Q: The target is release factor glutamine methyltransferase from Actinomycetota.

Target sequence: MSRERARVRLKSDTGSDAGSDTPRALLPELETTIPRCDAEWILGHVLGVGRSELYGRLGGSLTDAQLARVHELAARREAGEPLQYVLGQWGFRRLELLVDRRALIPRPETEILVERCLELVEGLNAPRVLDVGTGSGAIALAIAAEHPGARVTGIDVSEDALALARENIGHTGVAIELSRHDVAEGLPGSDWDLIVSNPPYVEAHELVALAADVVEWEPDIALVARGQTEALVRGAATGLRPGGALVVETSERGATPLQRLLAELGFEALRVTRDLTGRERVVDGRRPR

Starting minibinder: MSEKLYLKVIGLLKSVDGYIMKFEIESSKKLKKELKKYVEKNPEHKKLVKKAEKYLDKIEKGESLEAARYLIKNRDEIVEELEKVRE

Backbone model:
Amino acid sequence: MSRERARVRLKSDTGSDAGSDTPRALLPELETTIPRCDAEWILGHVLGVGRSELYGRLGGSLTDAQLARVHELAARREAGEPLQYVLGQWGFRRLELLVDRRALIPRPETEILVERCLELVEGLNAPRVLDVGTGSGAIALAIAAEHPGARVTGIDVSEDALALARENIGHTGVAIELSRHDVAEGLPGSDWDLIVSNPPYVEAHELVALAADVVEWEPDIALVARGQTEALVRGAATGLRPGGALVVETSERGATPLQRLLAELGFEALRVTRDLTGRERVVDGRRPR
Amino acid sequence: MSEKLYLKVIGLLKSVDGYIMKFEIESSKKLKKELKKYVEKNPEHKKLVKKAEKYLDKIEKGESLEAARYLIKNRDEIVEELEKVRE
């Protein structure tokens, strides 16, 4: 029996517990079944307020509809659904993105990938940028939003991912181009100023070490490596304009092999960028002139 | 510093890395104004809230990565300084 004790009760029952209609009362109750930080996010989401405002209104009553919504979302989280899917949205760079099972939930370390891309194209007028394996569109949309002159194209092999990315175009109001493409078939177009990717890099044997909510809920095609990184690098060697940049997120284990592959194909000015935990995370290089 | 204002600042320090929603930006603008008024009434505490104000500036600008970098470096000191002005 996997009942973690606390099914969240709807307030609407006759003789309901009136003491549970404020954040002050709800947070300790919810904390018995889900992490407190997740309860705070759920309450903020339902109330439409940031964490500072939530803490400024701990005594403010929720409506019956809001209470029902909080309990519904909390029950999904208690059942193991990732918080981001429970909320349906998540922040990435300066954007709010729709998130669901169709694509990888954008990761904090991937913001460093975007930062590096923006540095590499800063001086360019209307750079052409290709995001390979665009998923929810997170990388492509962030680049387009933060470099408005950039002409950004996102590609993915998954129609489900592209459908989510298209919804995010509408949701954010940021314009990018999308097309279906398998990196194994080579890259579309030519003379790209920048090619960027966060390809799947989890090896199949490493899945057992991932958190259950990642393995059970996020798509395997977005997680598991099947040669996408090597295909990407080889495609970029001819798809970039001379002097154009390739920027790739990788695991710490993958950074040295990736640098070696780039050097073998003649890429220059190789650089490794570390994430906020100090692990090697992003490798970039320039196609030769 | 009132308990309400203190809790608002502490609540914001629990940010999720890489996540800044529009309502976080709006809430940070409101909180920044409250801290400004607090410092005007309590100029001797200006230095004790300065790091919190810098963190709010990054949130207000939507600079999620820079906010995360700042918080990693400064969170414990911000909490310690706020405790000195609490109530």

All structures and binding effects here are computational predictions, not measurements.

What does L65F do in the binder's fourth helix?

A: Predicted affinity falls sharply. Binder L65 rests against target I112, E115 and L276, whereas the phenylalanine mutant has no reliable bound arrangement. The site may suit a leucine but lack room for a rigid aromatic ring. The starting design remains the incumbent.

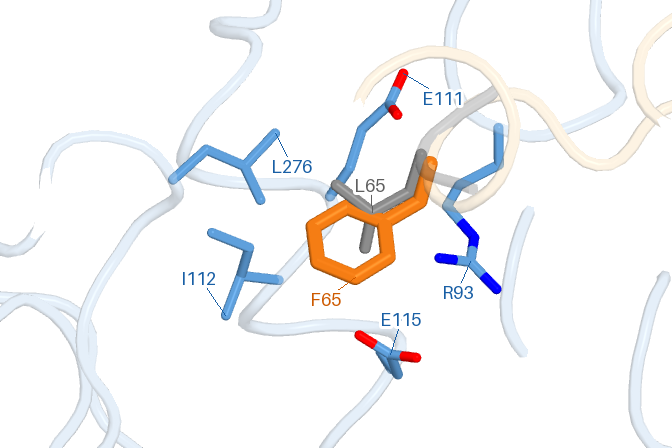
L65F near target R93, E111, I112, E115 and L276, with the old side chain gray, the new one orange and target residues blue. These views use one predicted model apiece and draw its polar contacts as dashes; the discussion ignores those that don't recur across predictions.

Q: What about S27L, in the second helix?

A: This replacement is strongly disfavored by the calculation. Binder S27 hydrogen-bonds to target E53 and the backbone of target G50. Leucine has no hydroxyl to make those bonds and adds bulk, which may be why the mutant cannot be placed with confidence. Serine stays.

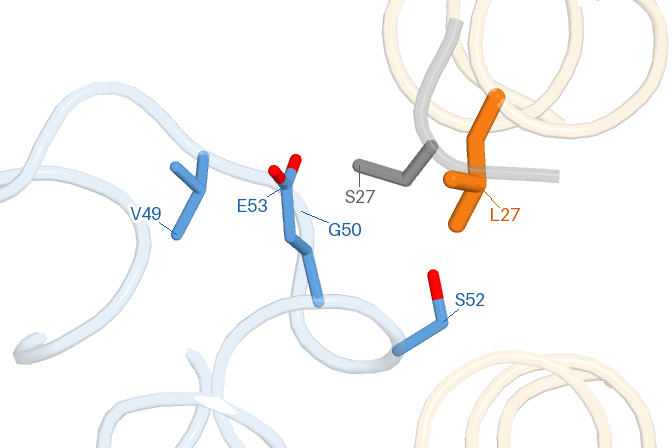
S27L beside target V49, G50, S52 and E53.

Q: How does K41E, further along that helix, fare?

A: Computed binding is essentially unchanged, so the incumbent keeps its lysine. Neither side chain makes lasting contact with the target, which probably explains why reversing the charge matters so little.

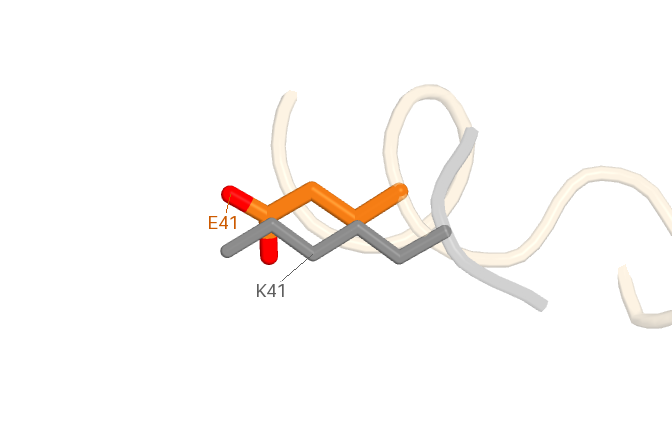
K41E, with no target residue near enough to draw.

Q: And L12K, in the first helix?

A: It is predicted to weaken binding greatly and is dropped. The leucine only grazes target S52, while lysine presses against it. Elsewhere, binder K22 loses its packing and backbone hydrogen bond with target E96, and binder S27 loses its bond to the backbone of target G50. Accommodating the lysine may shift the binder at their expense.

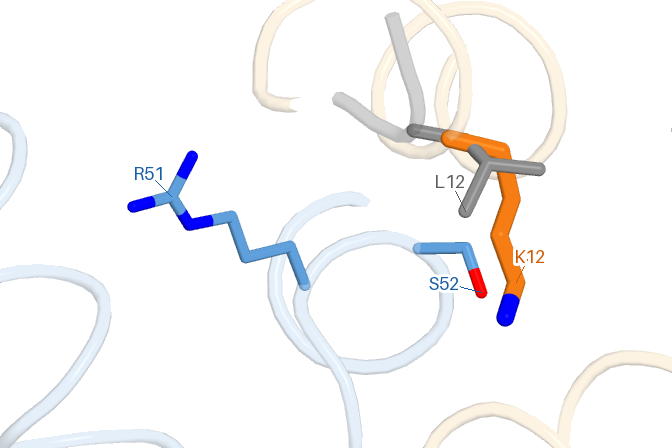
L12K next to target R51 and S52.

Q: What happens with the neighboring replacement, G11D?

A: Computed binding goes down steeply, and glycine is retained. Binder G11 lightly brushes target R51 and Y55. Aspartate packs against that tyrosine, but binder K8 comes away from target S52 and G56. Binder K14 also moves away from the like charge of target R36, apparently too small a relief to compensate. A side chain here may wedge the helix off the surface.

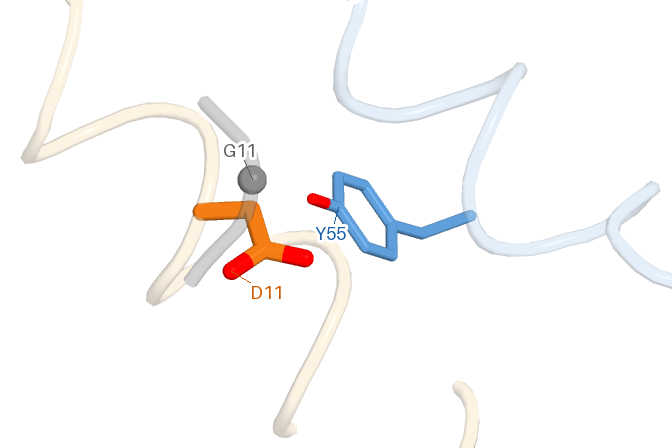
G11D with target Y55.

Q: What does L65I do?

A: Predicted affinity falls, though less than with phenylalanine, so leucine stays. Isoleucine keeps contact with target I112 and E115 and adds E111, but loses L276. Binder Y6 also gains contact with target V8, while binder E24 stops packing against target G50. Since leucine and isoleucine are the same size, shape seems to matter here.

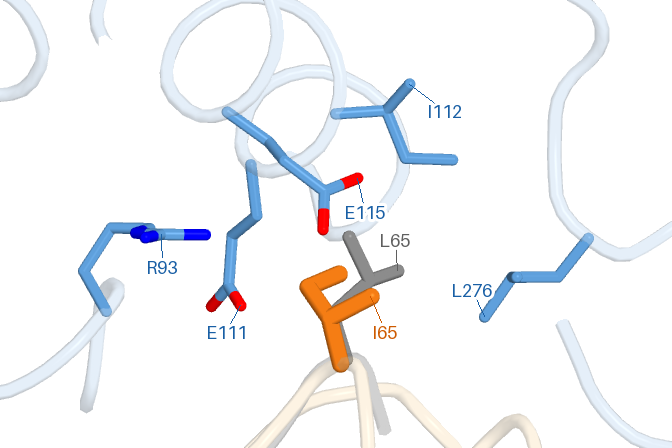
L65I among target R93, E111, I112, E115 and L276.

Q: How about R75N, also in the fourth helix?

A: The calculation favors it, and this mutant becomes the incumbent. The arginine has no persistent target contact, and asparagine only skims target R5 and A6. Removing a positive charge near target R5 might ease repulsion, but such faint contacts do not establish the cause.

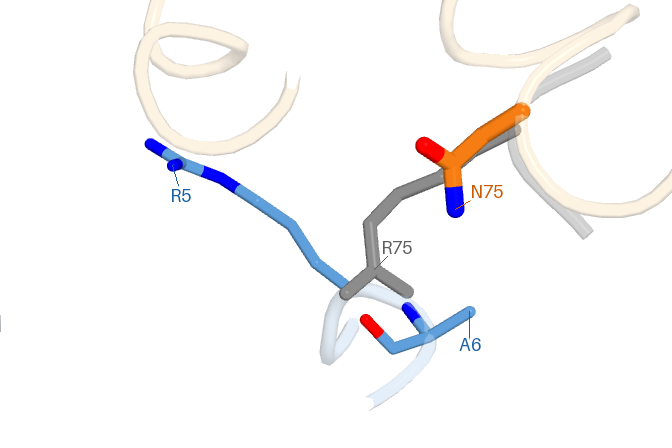
R75N near target R5 and A6.

Q: With R75N in place, what does D76V do?

A: Predicted affinity holds about level, and the replacement is not carried forward. Neither aspartate nor valine engages the target steadily. Binder S15 gains packing against target R51, while binder K14 loses its backbone hydrogen bond with that arginine and its packing against target Y55. Binder K22 also stops packing against target E96. These shifts seem to have little net effect.

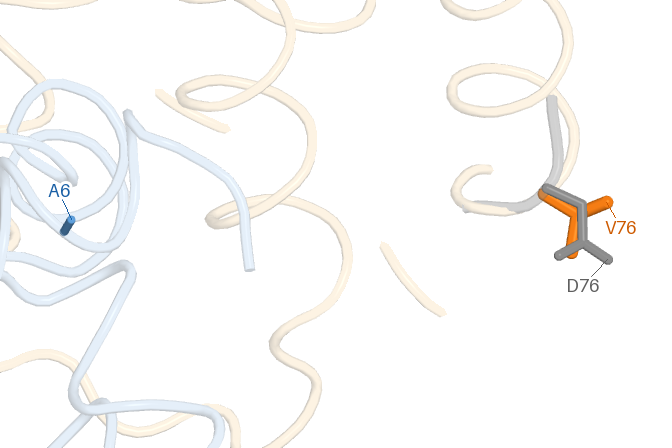
D76V with target A6.

Q: And E83V, toward the end of the same helix?

A: Computed binding goes up, making R75N/E83V the incumbent. The glutamate has only glancing contact with target V8, valine has no consistent partner, and binder Y19 loses its packing against target G91. The contacts do not explain the gain.

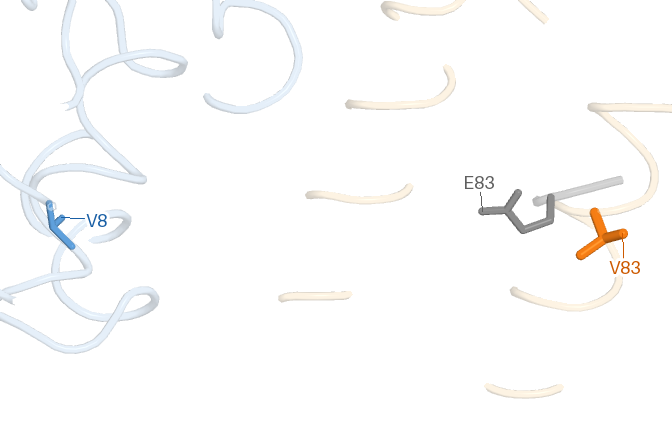
E83V with target V8.

Q: What comes of Y55Q, in the binder's third helix?

A: It is heavily disfavored by the calculation, so tyrosine stays. Binder Y55 has no stable contact with the target, yet the glutamine mutant yields no dependable complex. The ring might support the binder's own fold, though the interface contacts cannot show that.

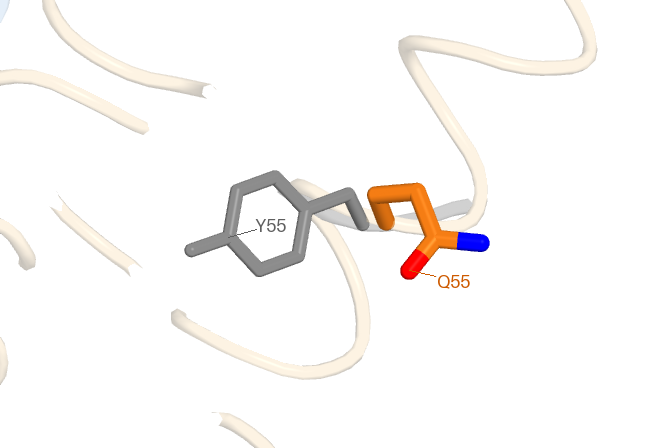
Binder Y55Q laid onto the earlier design's pose, with no target residue close enough to draw.

Q: What about V16P, in the loop after the first helix?

A: Predicted affinity falls a long way, and the incumbent stands. Binder V16 makes no sustained target contact, but with proline the binder's placement becomes uncertain. Proline restricts the backbone and removes an amide hydrogen, so it may distort a loop that valine helps to shape.

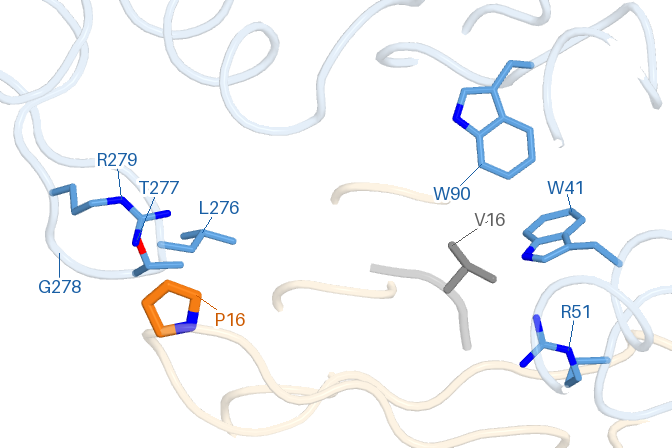
V16P overlaid on the earlier pose, near target residues including W41, R51, W90 and L276.

Q: How does I78L, in the fourth helix, turn out?

A: The replacement is predicted to weaken binding and is set aside. Neither residue holds a contact with the target. Binder K14 gains a hydrogen bond to target Y55, and binder Y19 regains target G91, so the contacts leave the decline unexplained. Altered packing within the binder is one possibility.

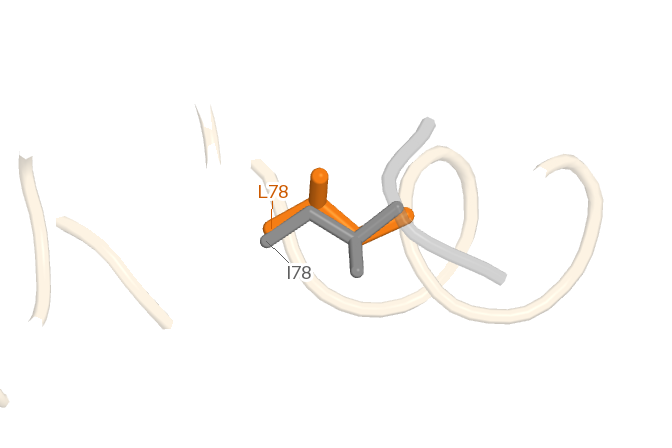
I78L, with no target residue within drawing distance.

Q: What does M21T do, in the loop before the second helix?

A: Computed binding goes down, so methionine is kept. Binder M21 lies across target W41, Q89, W90 and E96, and threonine reaches only W41. The short, branched side chain probably cannot span this partly aromatic patch, and new packing between binder L12 and target S52 does not appear to make up for it.

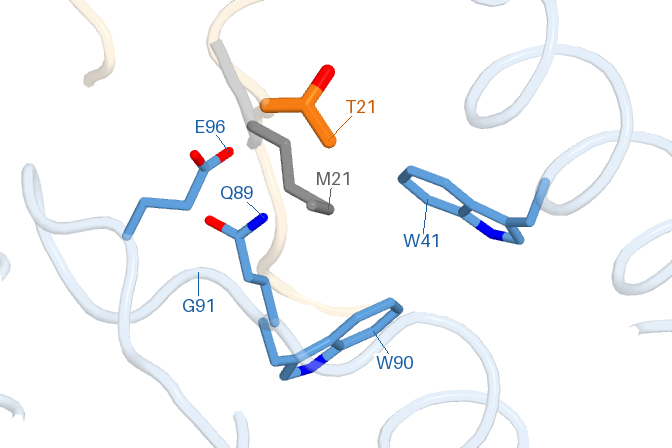
M21T facing target W41, Q89, W90, G91 and E96.

Q: And G18D, in the same loop?

A: This mutant is disfavored by the calculation and is not adopted. Glycine has no regular target partner, while aspartate settles against target P108 and binder Y19 picks up target G91. Those added contacts do not account for the result. The loop may need glycine's flexibility, or it may be costly to place a charge against a nonpolar proline.

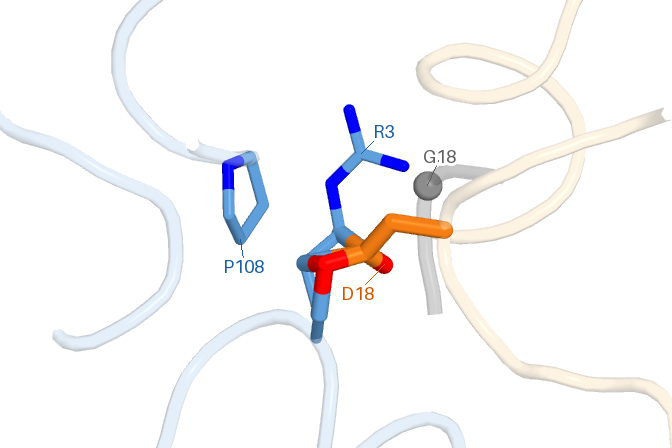
G18D near target R3 and P108.

Q: What happens with G11W, in the first helix?

A: It is predicted to weaken binding severely, leaving the incumbent in place. Binder G11 sits just within reach of target R51, S52 and Y55, and with tryptophan no convincing bound position emerges. Together with G11D, this suggests that the helix passes too close to the target to fit either side chain comfortably.

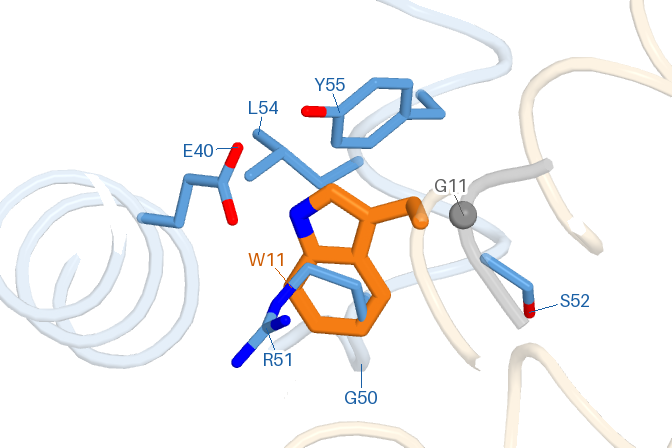
G11W superimposed on the earlier pose, beside target E40, G50, R51, S52, L54 and Y55.

Q: How does the loop replacement V16E fare?

A: Predicted affinity falls steeply, and valine stays. Although binder V16 has no steady partner on the target, the glutamate mutant cannot be positioned reliably. Since proline and glutamate both have this effect, valine's nonpolar side chain may help organize the loop, something the interface contacts cannot confirm.

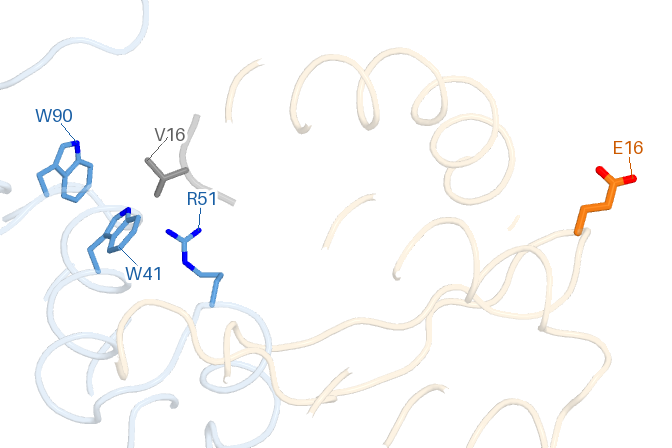
V16E laid onto the earlier pose, with target W41, R51 and W90.

Q: Which design comes out best overall?

A: The R75N/E83V mutant, which is predicted to bind more strongly than the starting design and has a confidently modelled interface.

Final sequence: MSEKLYLKVIGLLKSVDGYIMKFEIESSKKLKKELKKYVEKNPEHKKLVKKAEKYLDKIEKGESLEAARYLIKNNDEIVEELVKVRE

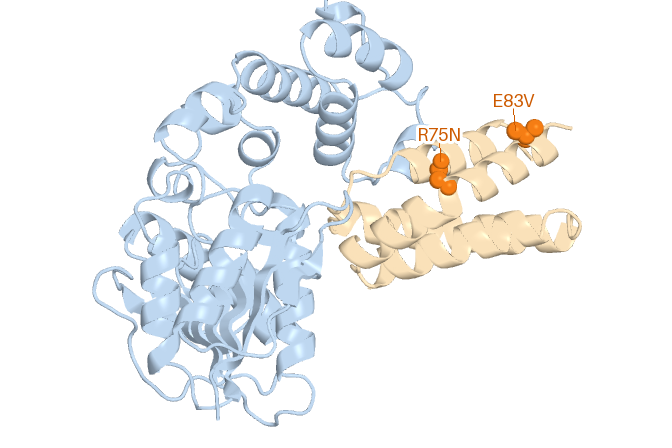
The final complex, with the target pale blue, the binder pale orange and the R75N/E83V side chains as orange spheres.

Q: What does this target want from a binder?

A: The predictions favor leucine at binder position 65, against target I112, E115 and L276. They favor a long, flexible methionine at 21, across target W41, Q89, W90 and E96, and a small, hydrogen-bonding serine at 27 for target G50 and E53. Glycine is preferred at 11, where the first helix approaches target Y55.

The modelled interface also includes binder L7 against target Y55, binder Y19 against target W90 and P108, and binder F23 against target G48 and V49. Binder K30, E63 and R69 form salt bridges with target E53, R94 and E115, respectively. No mutant tests these positions, so their individual importance is unknown.

The calculation disfavors added bulk at binder positions 11, 27 and 65, a short side chain at 21, and the charges tried at 12, 16 and 18. It also favors keeping binder V16, G18, Y55 and I78, despite their lack of steady target contact. Both predicted gains come from replacing charged residues at the fringe of the interface, near the target's N-terminal segment, with neutral ones: asparagine at binder position 75 and valine at 83.